# A minibinder against a grass glutathione transferase

The surface we are covering is a mostly helical patch on a glutathione transferase from the grass family, Poaceae. Methionines and aromatic rings lie there among polar and charged side chains, and a 68-residue minibinder meets them with its second and third helices.

Target sequence: IGAFDSPFSHRAEVALRLKGVPYELILEELHNKSELLLTSNPVHKKVPCSKPFWLAMWTDGEAQKGFMKEIKENFALLEAQLEGKRFFGGDTIGLVDIAACGFAHWLTVCEEVSGVTLVTAKEFPRLCRWAKEYASDEKVRACLPDRAQMLAHFTANKEMFMAMAKSMLPK

Starting binder: GLEEMIEKAAEYAYENAETLDEFFKIFLARVEKIIEENGLSPEERDDVSDYYFEVFMKYKERFFKKNN

Modelled complex:
């Protein structure tokens, strides 16, 4: 099975490895539980690798500041959900953890390429600890794409990612 | 509907691009034309951008796999 440089492919594989179900069923479950696990957000099933994250990462200037505020509000909600928990699923990786995987292995690569810092241990200590523990799980680690390969890919496409982000801004 | 038009734009762009940059340029140009021709409100544009962002991400993954 080829390398996974996108959370989309990773989610599909890890859902099967850990839960024995297609990721589409996990999305349906999360939609039904959004009020319990994540706040009522009109874009809740897009939070893990959603447009707001892309906009915060790949825009600049005043627009970026607004998107960063928005995504950090989402991070604060996730941080609160991790109180007293190793994973969002409790002691083991659950549905929310799989959906949120983009905020683990992929986030630091995106931050390095863009120069944007979204998640620090000072502000979001539980998310930072969670990200390391998720990426270190034996079954998850087997599905994670190579970091150097991701870094090269994102670096090579940075300007196009920024242009895509700009296309989604209000005109 | 609009979703079908966007998927067709992506298929066309994919068939006519050798690189992700070429795909991006062709795809985005066709998406902007679809948006303009359908007279979308700002709210409708925002909703549509959620969709074409996801389509773009799907095809970006295809190009990454193609090159690896």
């Amino acid at each position: 099975i080829g390398a996974f440089d996108s959370p989309f492919s990773h989610r599909a594989e890890v859902a099967l490895r850990l839960k024995g179900v297609p990721y589409e069923l996990i999305l349906e479950e999360l939609h039904n539980k959004s009020e319990l696990l994540l706040t009522s957000n009109p874009v809740h099933k897009k939070v893990p690798c959603s447009k707001p994250f892309w906009l915060a990462m790949w825009t600049d200037g005043e627009a970026q500041k607004g998107f960063m505020k928005e995504i950090k509000e989402n991070f604060a909600l996730l941080e609160a959900q991790l109180e007293g928990k190793r994973f969002f699923g409790g002691d083991t990786i659950g549905l929310v953890d799989i959906a949120a995987c983009g905020f683990a292995h992929w986030l630091t690569v995106c931050e390095e390429v863009s120069g944007v810092t979204l998640v620090t241990a000072k502000e979001f200590p539980r998310l930072c600890r969670w990200a390391k523990e998720y990426a270190s799980d034996e079954k998850v680690r087997a599905c994670l794409p190579d970091r150097a390969q991701m870094l090269a890919h994102f670096t090579a496409n940075k300007e196009m990612f920024m242009a895509m982000a700009k296309s989604m801004l209000p005109k | 509907g609009l979703e079908e038009m966007i998927e067709k734009a992506a298929e066309y762009a994919y068939e006519n691009a050798e690189t992700l940059d070429e795909f991006f340029k062709i795809f985005l140009a066709r998406v902007e034309k679809i948006i303009e021709e359908n007279g979308l409100s700002p709210e409708e544009r925002d909703d549509v951008s959620d969709y074409y962002f996801e389509v773009f991400m799907k095809y970006k993954e295809r190009f990454f796999k193609k090159n690896n």

Every structure here is predicted, and every verdict on binding is computed from those structures rather than measured. Edits are always to the binder, and the partners they touch belong to the target.

## The third helix and its neighbour

We begin with Asp46→Glu + Tyr52→Phe + Phe64→Trp. Asp46 forms a salt bridge with target Lys51, Tyr52 touches Met164 and Met168 and hydrogen-bonds to the Ser167 backbone, and Phe64 meets Asp5 and His153. Against the target, this mutant is predicted to perform far worse than the start. It has no reliable placement, so we cannot tell which of these conservative-looking edits matters.

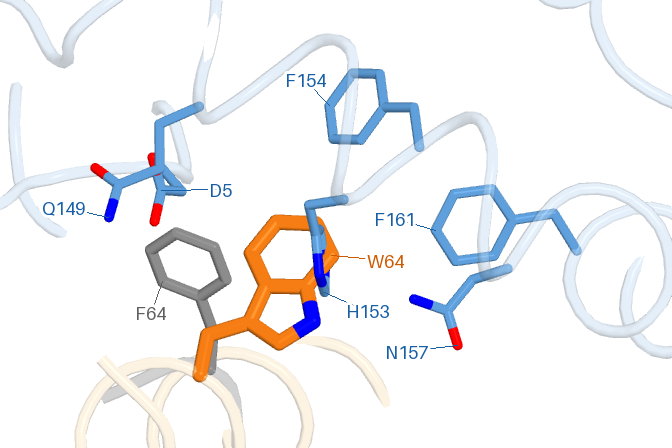
Phe64→Trp overlaid on the earlier pose near target Asp5, His153 and Phe154, with the old side chain gray, the new one orange and target residues blue. In every panel, a dashed line is a polar contact in that particular model; the text follows the consensus of the predictions, so the two can differ.

Next comes Leu28→Ser + Lys58→Glu. Leu28, on helix 2, rests against target Ser167, while Lys58 has no steady partner. This binder is a stronger predicted hit than the start, and we keep both edits. Neither new residue holds a contact. Binder Lys60 gains target Trp54, but several other contacts go, including Tyr52's backbone hydrogen bond, so the interface does not readily explain the gain.

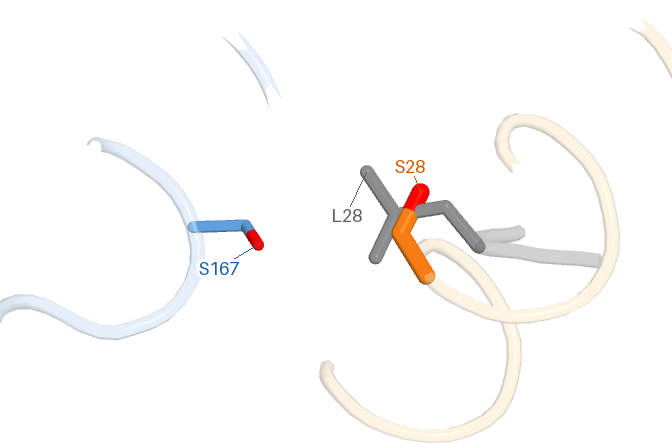
Leu28→Ser beside target Ser167.

Now take Phe24→Tyr + Lys60→Gln + Arg62→Ile. Phe24 covers target Met160, Ala163 and Met164. Lys60 pairs with Asp5 and touches Trp54 and Phe161, and Arg62 is free. It would seem that these edits leave predicted affinity higher, so all are carried forward. The pose shifts: Tyr24 keeps both methionines, Gln60 hydrogen-bonds to His153, Ile62 stays free, and binder Leu20 and Phe56 reach Phe161. Better burial of that target ring may be the benefit.

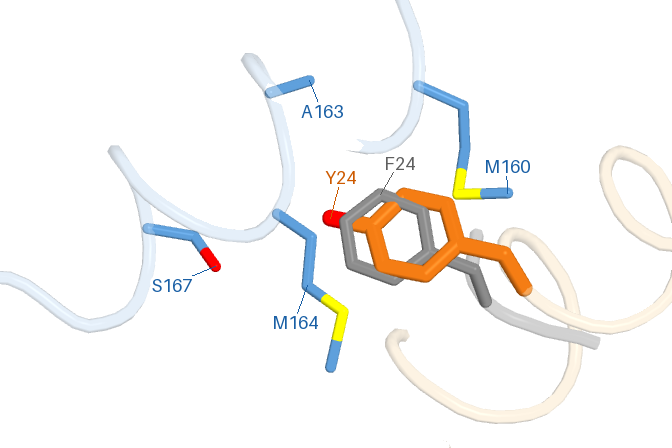
Phe24→Tyr among target Met160, Ala163, Met164 and Ser167.

In Glu54→Tyr + Gln60→Trp + Phe64→Asn, binder Glu54 has no partner, Gln60 engages target His153 and Phe161, and Phe64 lies against Gln149, Met150 and His153. The combination seems to diminish modelled affinity sharply. No dependable pose emerges. Tryptophan may crowd the glutamine's site, and asparagine offers little of a ring's nonpolar surface.

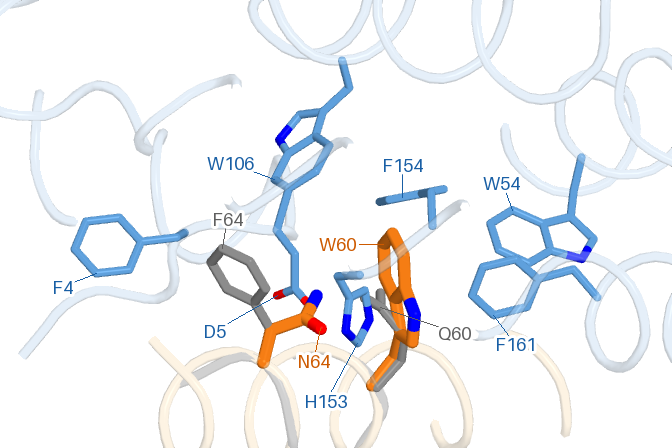
Gln60→Trp + Phe64→Asn overlaid on the earlier pose near target Trp106, His153 and Phe161.

Consider Tyr24→Met + Met57→Asn + Glu61→Lys. Tyr24 covers target Met160 and Met164, Met57 touches Trp54, and Glu61 hydrogen-bonds to Ser6 and Ser9. In the prediction, this mutant performs far worse than the best design so far. It lands elsewhere, with Met24 against Phe88 and Val96, and Asn57 and Lys61 grazing the region of Leu77 and Leu78. Losing nonpolar contact on both helices may have released the original site.

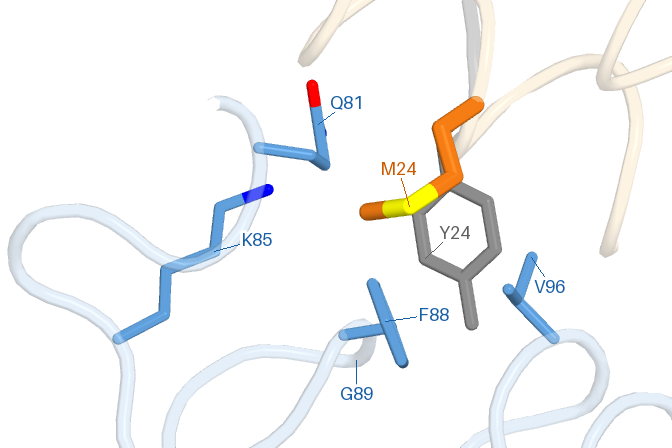
Tyr24→Met near target Phe88 and Val96, with the old binder overlaid on the new pose.

Glu61→Ala + Phe64→Val replaces the partner of target Ser6 and Ser9, and the ring against Gln149, Met150 and His153. This binder is a much weaker predicted hit. In a shifted pose, Ala61 only brushes Phe4, Asp5 and Ser6, and Val64 retains just His153. Valine is probably too short for this site, though the lost hydrogen bonds could also contribute.

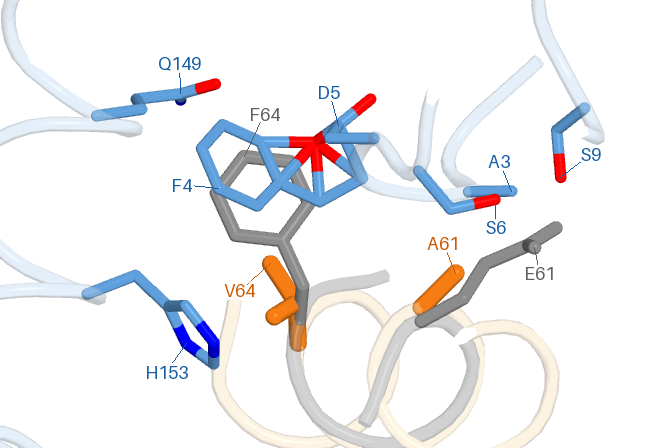
Glu61→Ala + Phe64→Val near target Ser6, Ser9, Gln149 and His153.

## Around target Lys51, Trp54 and the serines

We turn to Leu20→Tyr + Asp50→Trp + Phe53→Glu. Leu20 touches target Met160 and Phe161, Asp50 pairs with Lys51, and Phe53 nestles among Ser50, Lys51, Trp54 and Met168. It would seem that expected affinity ends up far lower. The model cannot settle on a placement, plausibly because a salt bridge is removed and a charge enters a largely nonpolar site.

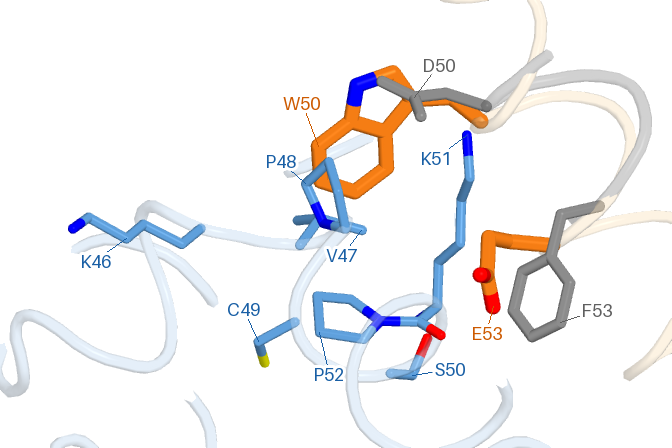
Asp50→Trp + Phe53→Glu overlaid on the earlier pose near target Cys49, Ser50 and Lys51.

With Glu61→Asp + Phe63→Ile + Lys65→Asp, only Glu61 starts with steady partners, target Ser6 and Ser9. These edits seem to enhance predicted affinity, and we carry them forward. None of the new residues holds a steady contact, so the gain has no obvious interface explanation. The serine hydrogen bonds are evidently dispensable here, which makes Val64 the likelier cause of the loss with Glu61→Ala + Phe64→Val.

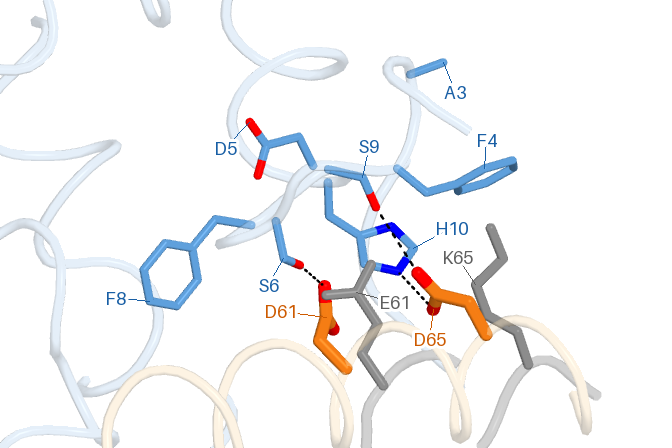
Glu61→Asp + Lys65→Asp near target Asp5, Ser6 and Ser9.

## The methionine-rich face

Our next mutant is Asp21→Trp + Phe56→Gln + Ile62→Met. Asp21 skims target Asn157 and Met160, Phe56 covers Met160, Phe161 and Met164, and Ile62 is free. Its computed performance is far worse than that of the best design so far. In a different pose, Trp21 meets His153, Phe154, Asn157 and Phe161, while Gln56 and Met62 hold nothing. The new ring apparently cannot make up for losing Phe56's nonpolar contact.

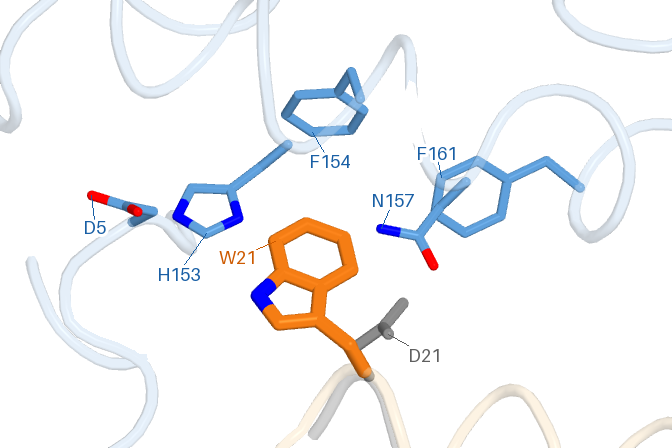
Asp21→Trp near target His153, Phe154, Asn157 and Phe161, with the old binder overlaid on the new pose.

Now Tyr24→Glu + Phe53→Tyr + Phe64→Leu. Tyr24 covers target Met160 and Met164. Phe53 sits among Cys49, Ser50, Lys51, Trp54 and Met168, and Phe64 by now contacts Trp106, Pro145, Gln149, Met150 and His153. This binder is a far weaker predicted hit, with no trustworthy pose. A charge against methionines, a hydroxyl in a snug site and a missing ring could each contribute.

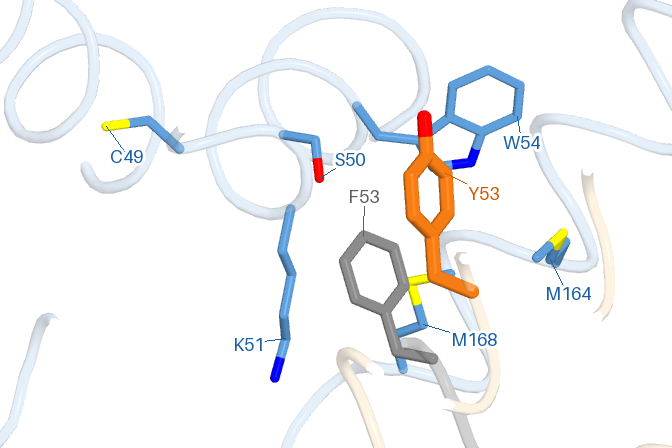
Phe53→Tyr among target Cys49, Lys51, Trp54 and Met168.

Tyr24→Leu + Phe53→Asn + Asn68→His changes the rings facing target Met160 and Trp54, along with the terminal residue that touches Gln149. It would seem that modelled affinity is left much lower. The placement is uncertain, and the loss of broad aromatic surfaces from both helices is a likely reason.

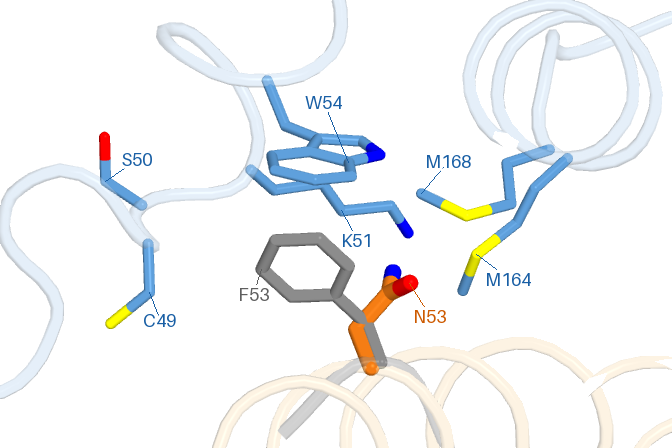
Phe53→Asn overlaid on the earlier pose near target Lys51, Trp54 and Met168.

## The binder's tail

In Ile62→Asp + Asn68→His, Ile62 has no steady partner and Asn68 touches target Gln149. The pair seems to diminish predicted affinity. His68 keeps Gln149 and Asp62 stays free, so the contacts offer no explanation. Aspartate favors helices less than isoleucine does and adds charge beside binder Asp61 and Asp65, which might unsettle helix 3.

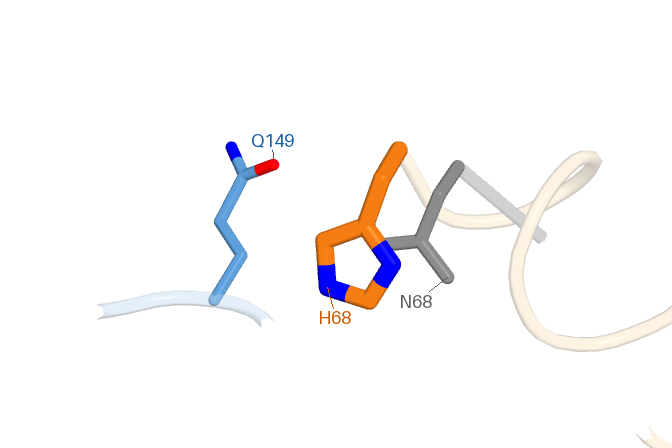
Asn68→His beside target Gln149.

## Across both helices

Take Leu20→Pro + Glu54→Val + Met57→Glu. Leu20 touches target Asn157, Met160 and Phe161, binder Glu54 is free, and Met57 lies against Cys49 and Trp54. This mutant is predicted to perform far worse than the best design so far. The pose shifts, Pro20 keeps only Met160, and Val54 grazes Lys46 and Ser50. Glu57 finds Phe8 and a salt bridge with Arg11, but binder Gln60 loses its hydrogen bond to His153. The new charge pair apparently cannot offset the lost packing, and proline may also distort helix 2.

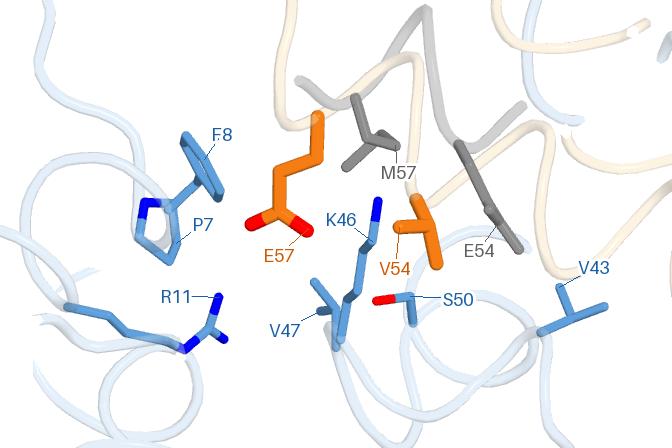
Glu54→Val + Met57→Glu near target Phe8, Arg11, Lys46 and Ser50.

Tyr24→Trp + Phe53→Gln alters the ring on target Met160 and Met164 and the ring beside Lys51 and Trp54. The result is a much weaker computed hit. Trp24 keeps both methionines. Gln53 hydrogen-bonds to the Cys49 backbone and touches Met164 and Met168, but abandons Lys51 and Trp54, and binder Ser49 loses its hydrogen bond to Lys51. That points toward position 53, without isolating it.

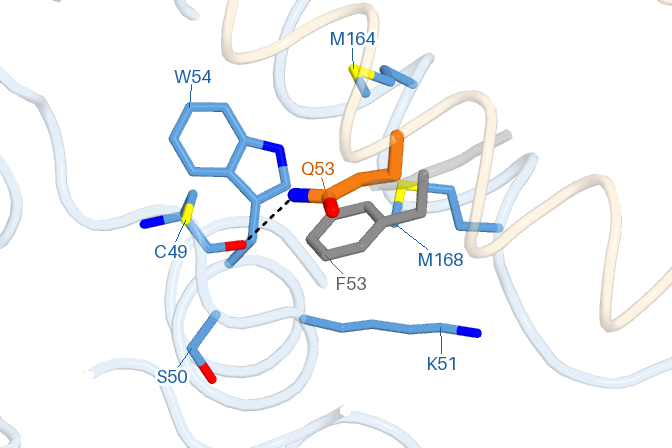
Phe53→Gln among target Cys49, Lys51, Trp54, Met164 and Met168.

For Leu20→Ile + Tyr24→Gln + Asp61→Asn, recall that Leu20 reaches target Asn157, Met160 and Phe161, Tyr24 spans Met160 and Met164, and Asp61 is free. It would seem that these edits leave predicted affinity lower. Ile20 touches His153 and Met160, Gln24 keeps only Met160, and Asn61 stays free. Helix 2 no longer covers Phe161 or Met164, which probably accounts for the decline.

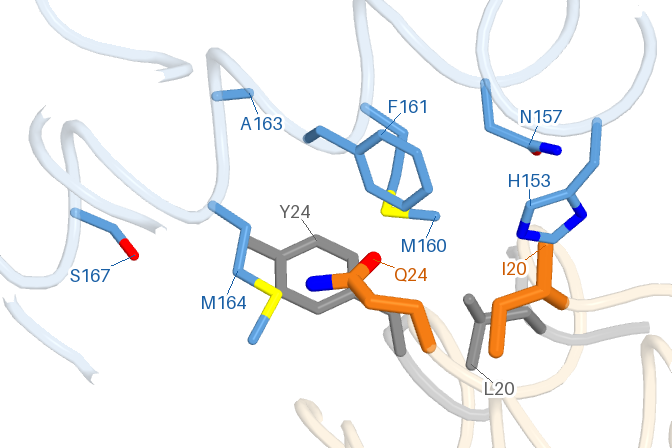
Leu20→Ile + Tyr24→Gln near target His153, Met160, Phe161 and Met164.

Then we have Phe53→Ile + Met57→Trp + Asn68→Pro. Phe53 and Met57 share target Cys49 and Trp54, and Asn68 touches Gln149. These edits seem to diminish expected affinity greatly. Ile53 keeps Lys51, Trp54 and Met168, Trp57 spreads across Ser6, Pro7, Phe8, Trp54 and Phe154, and Pro68 lets go. As the pose shifts, binder Leu20 loses Asn157 and Phe161. The bulky tryptophan may gain its contacts at the expense of the fit elsewhere.

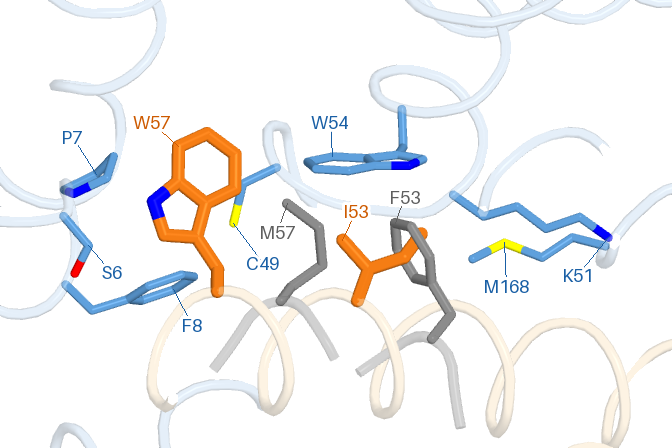
Phe53→Ile + Met57→Trp near target Phe8, Lys51, Trp54 and Met168.

Consider also Leu20→His + Tyr52→Leu + Phe53→Asn. Leu20 lies on target Asn157, Met160 and Phe161, Tyr52 on Met164, and Phe53 beside Lys51 and Trp54. Against the target, this mutant's modelled performance is far worse. No reliable pose forms, perhaps because polar side chains now occupy nonpolar sites on both helices.

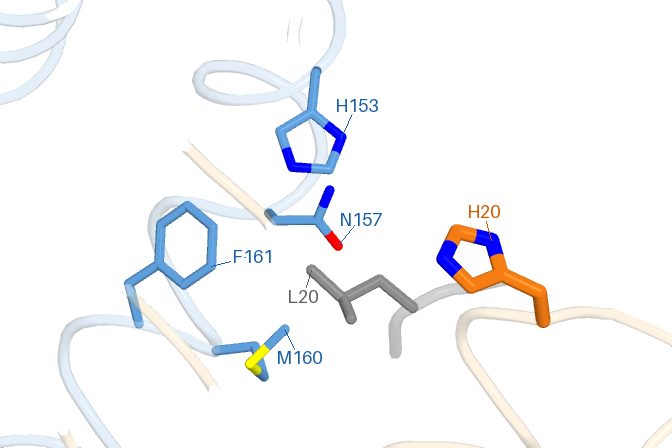
Leu20→His overlaid on the earlier pose near target Asn157, Met160 and Phe161.

## What this surface asks for

The best design overall carries Phe24→Tyr + Leu28→Ser + Lys58→Glu + Lys60→Gln + Glu61→Asp + Arg62→Ile + Phe63→Ile + Lys65→Asp. Its interface is modelled with confidence, and it is predicted to bind far better than the start.

Final binder: GLEEMIEKAAEYAYENAETLDEFYKIFSARVEKIIEENGLSPEERDDVSDYYFEVFMEYQDIIFDKNN

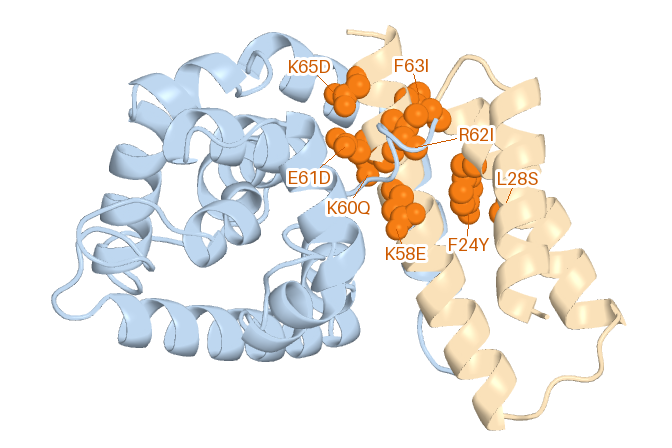
The final complex, with the target pale blue, the binder pale orange and side chains that differ from the start as orange spheres.

Because edits always came in groups, our conclusions about single positions are inferences. The predictions favor phenylalanine at binder position 53, beside target Lys51 and Trp54, and at 64, against Trp106, Met150 and His153. Every mutant replacing either ring fares far worse, even when the replacement is another aromatic.

They also favor nonpolar cover for target Met160, Phe161 and Met164, supplied by binder Leu20, Tyr24, Tyr52 and Phe56, with Met57 against target Trp54. Polar contacts complete the fit: binder Ser49 and Asp50 hold target Lys51, and Gln60 hydrogen-bonds to His153. Binder positions 28 and 61 need no target contact.

The predictions argue against putting charged or small polar side chains at the nonpolar positions, and against adding tryptophan simply to touch more surface. For this target, they favor keeping the aromatic core in place over any new hydrogen bond or salt bridge that disturbs it.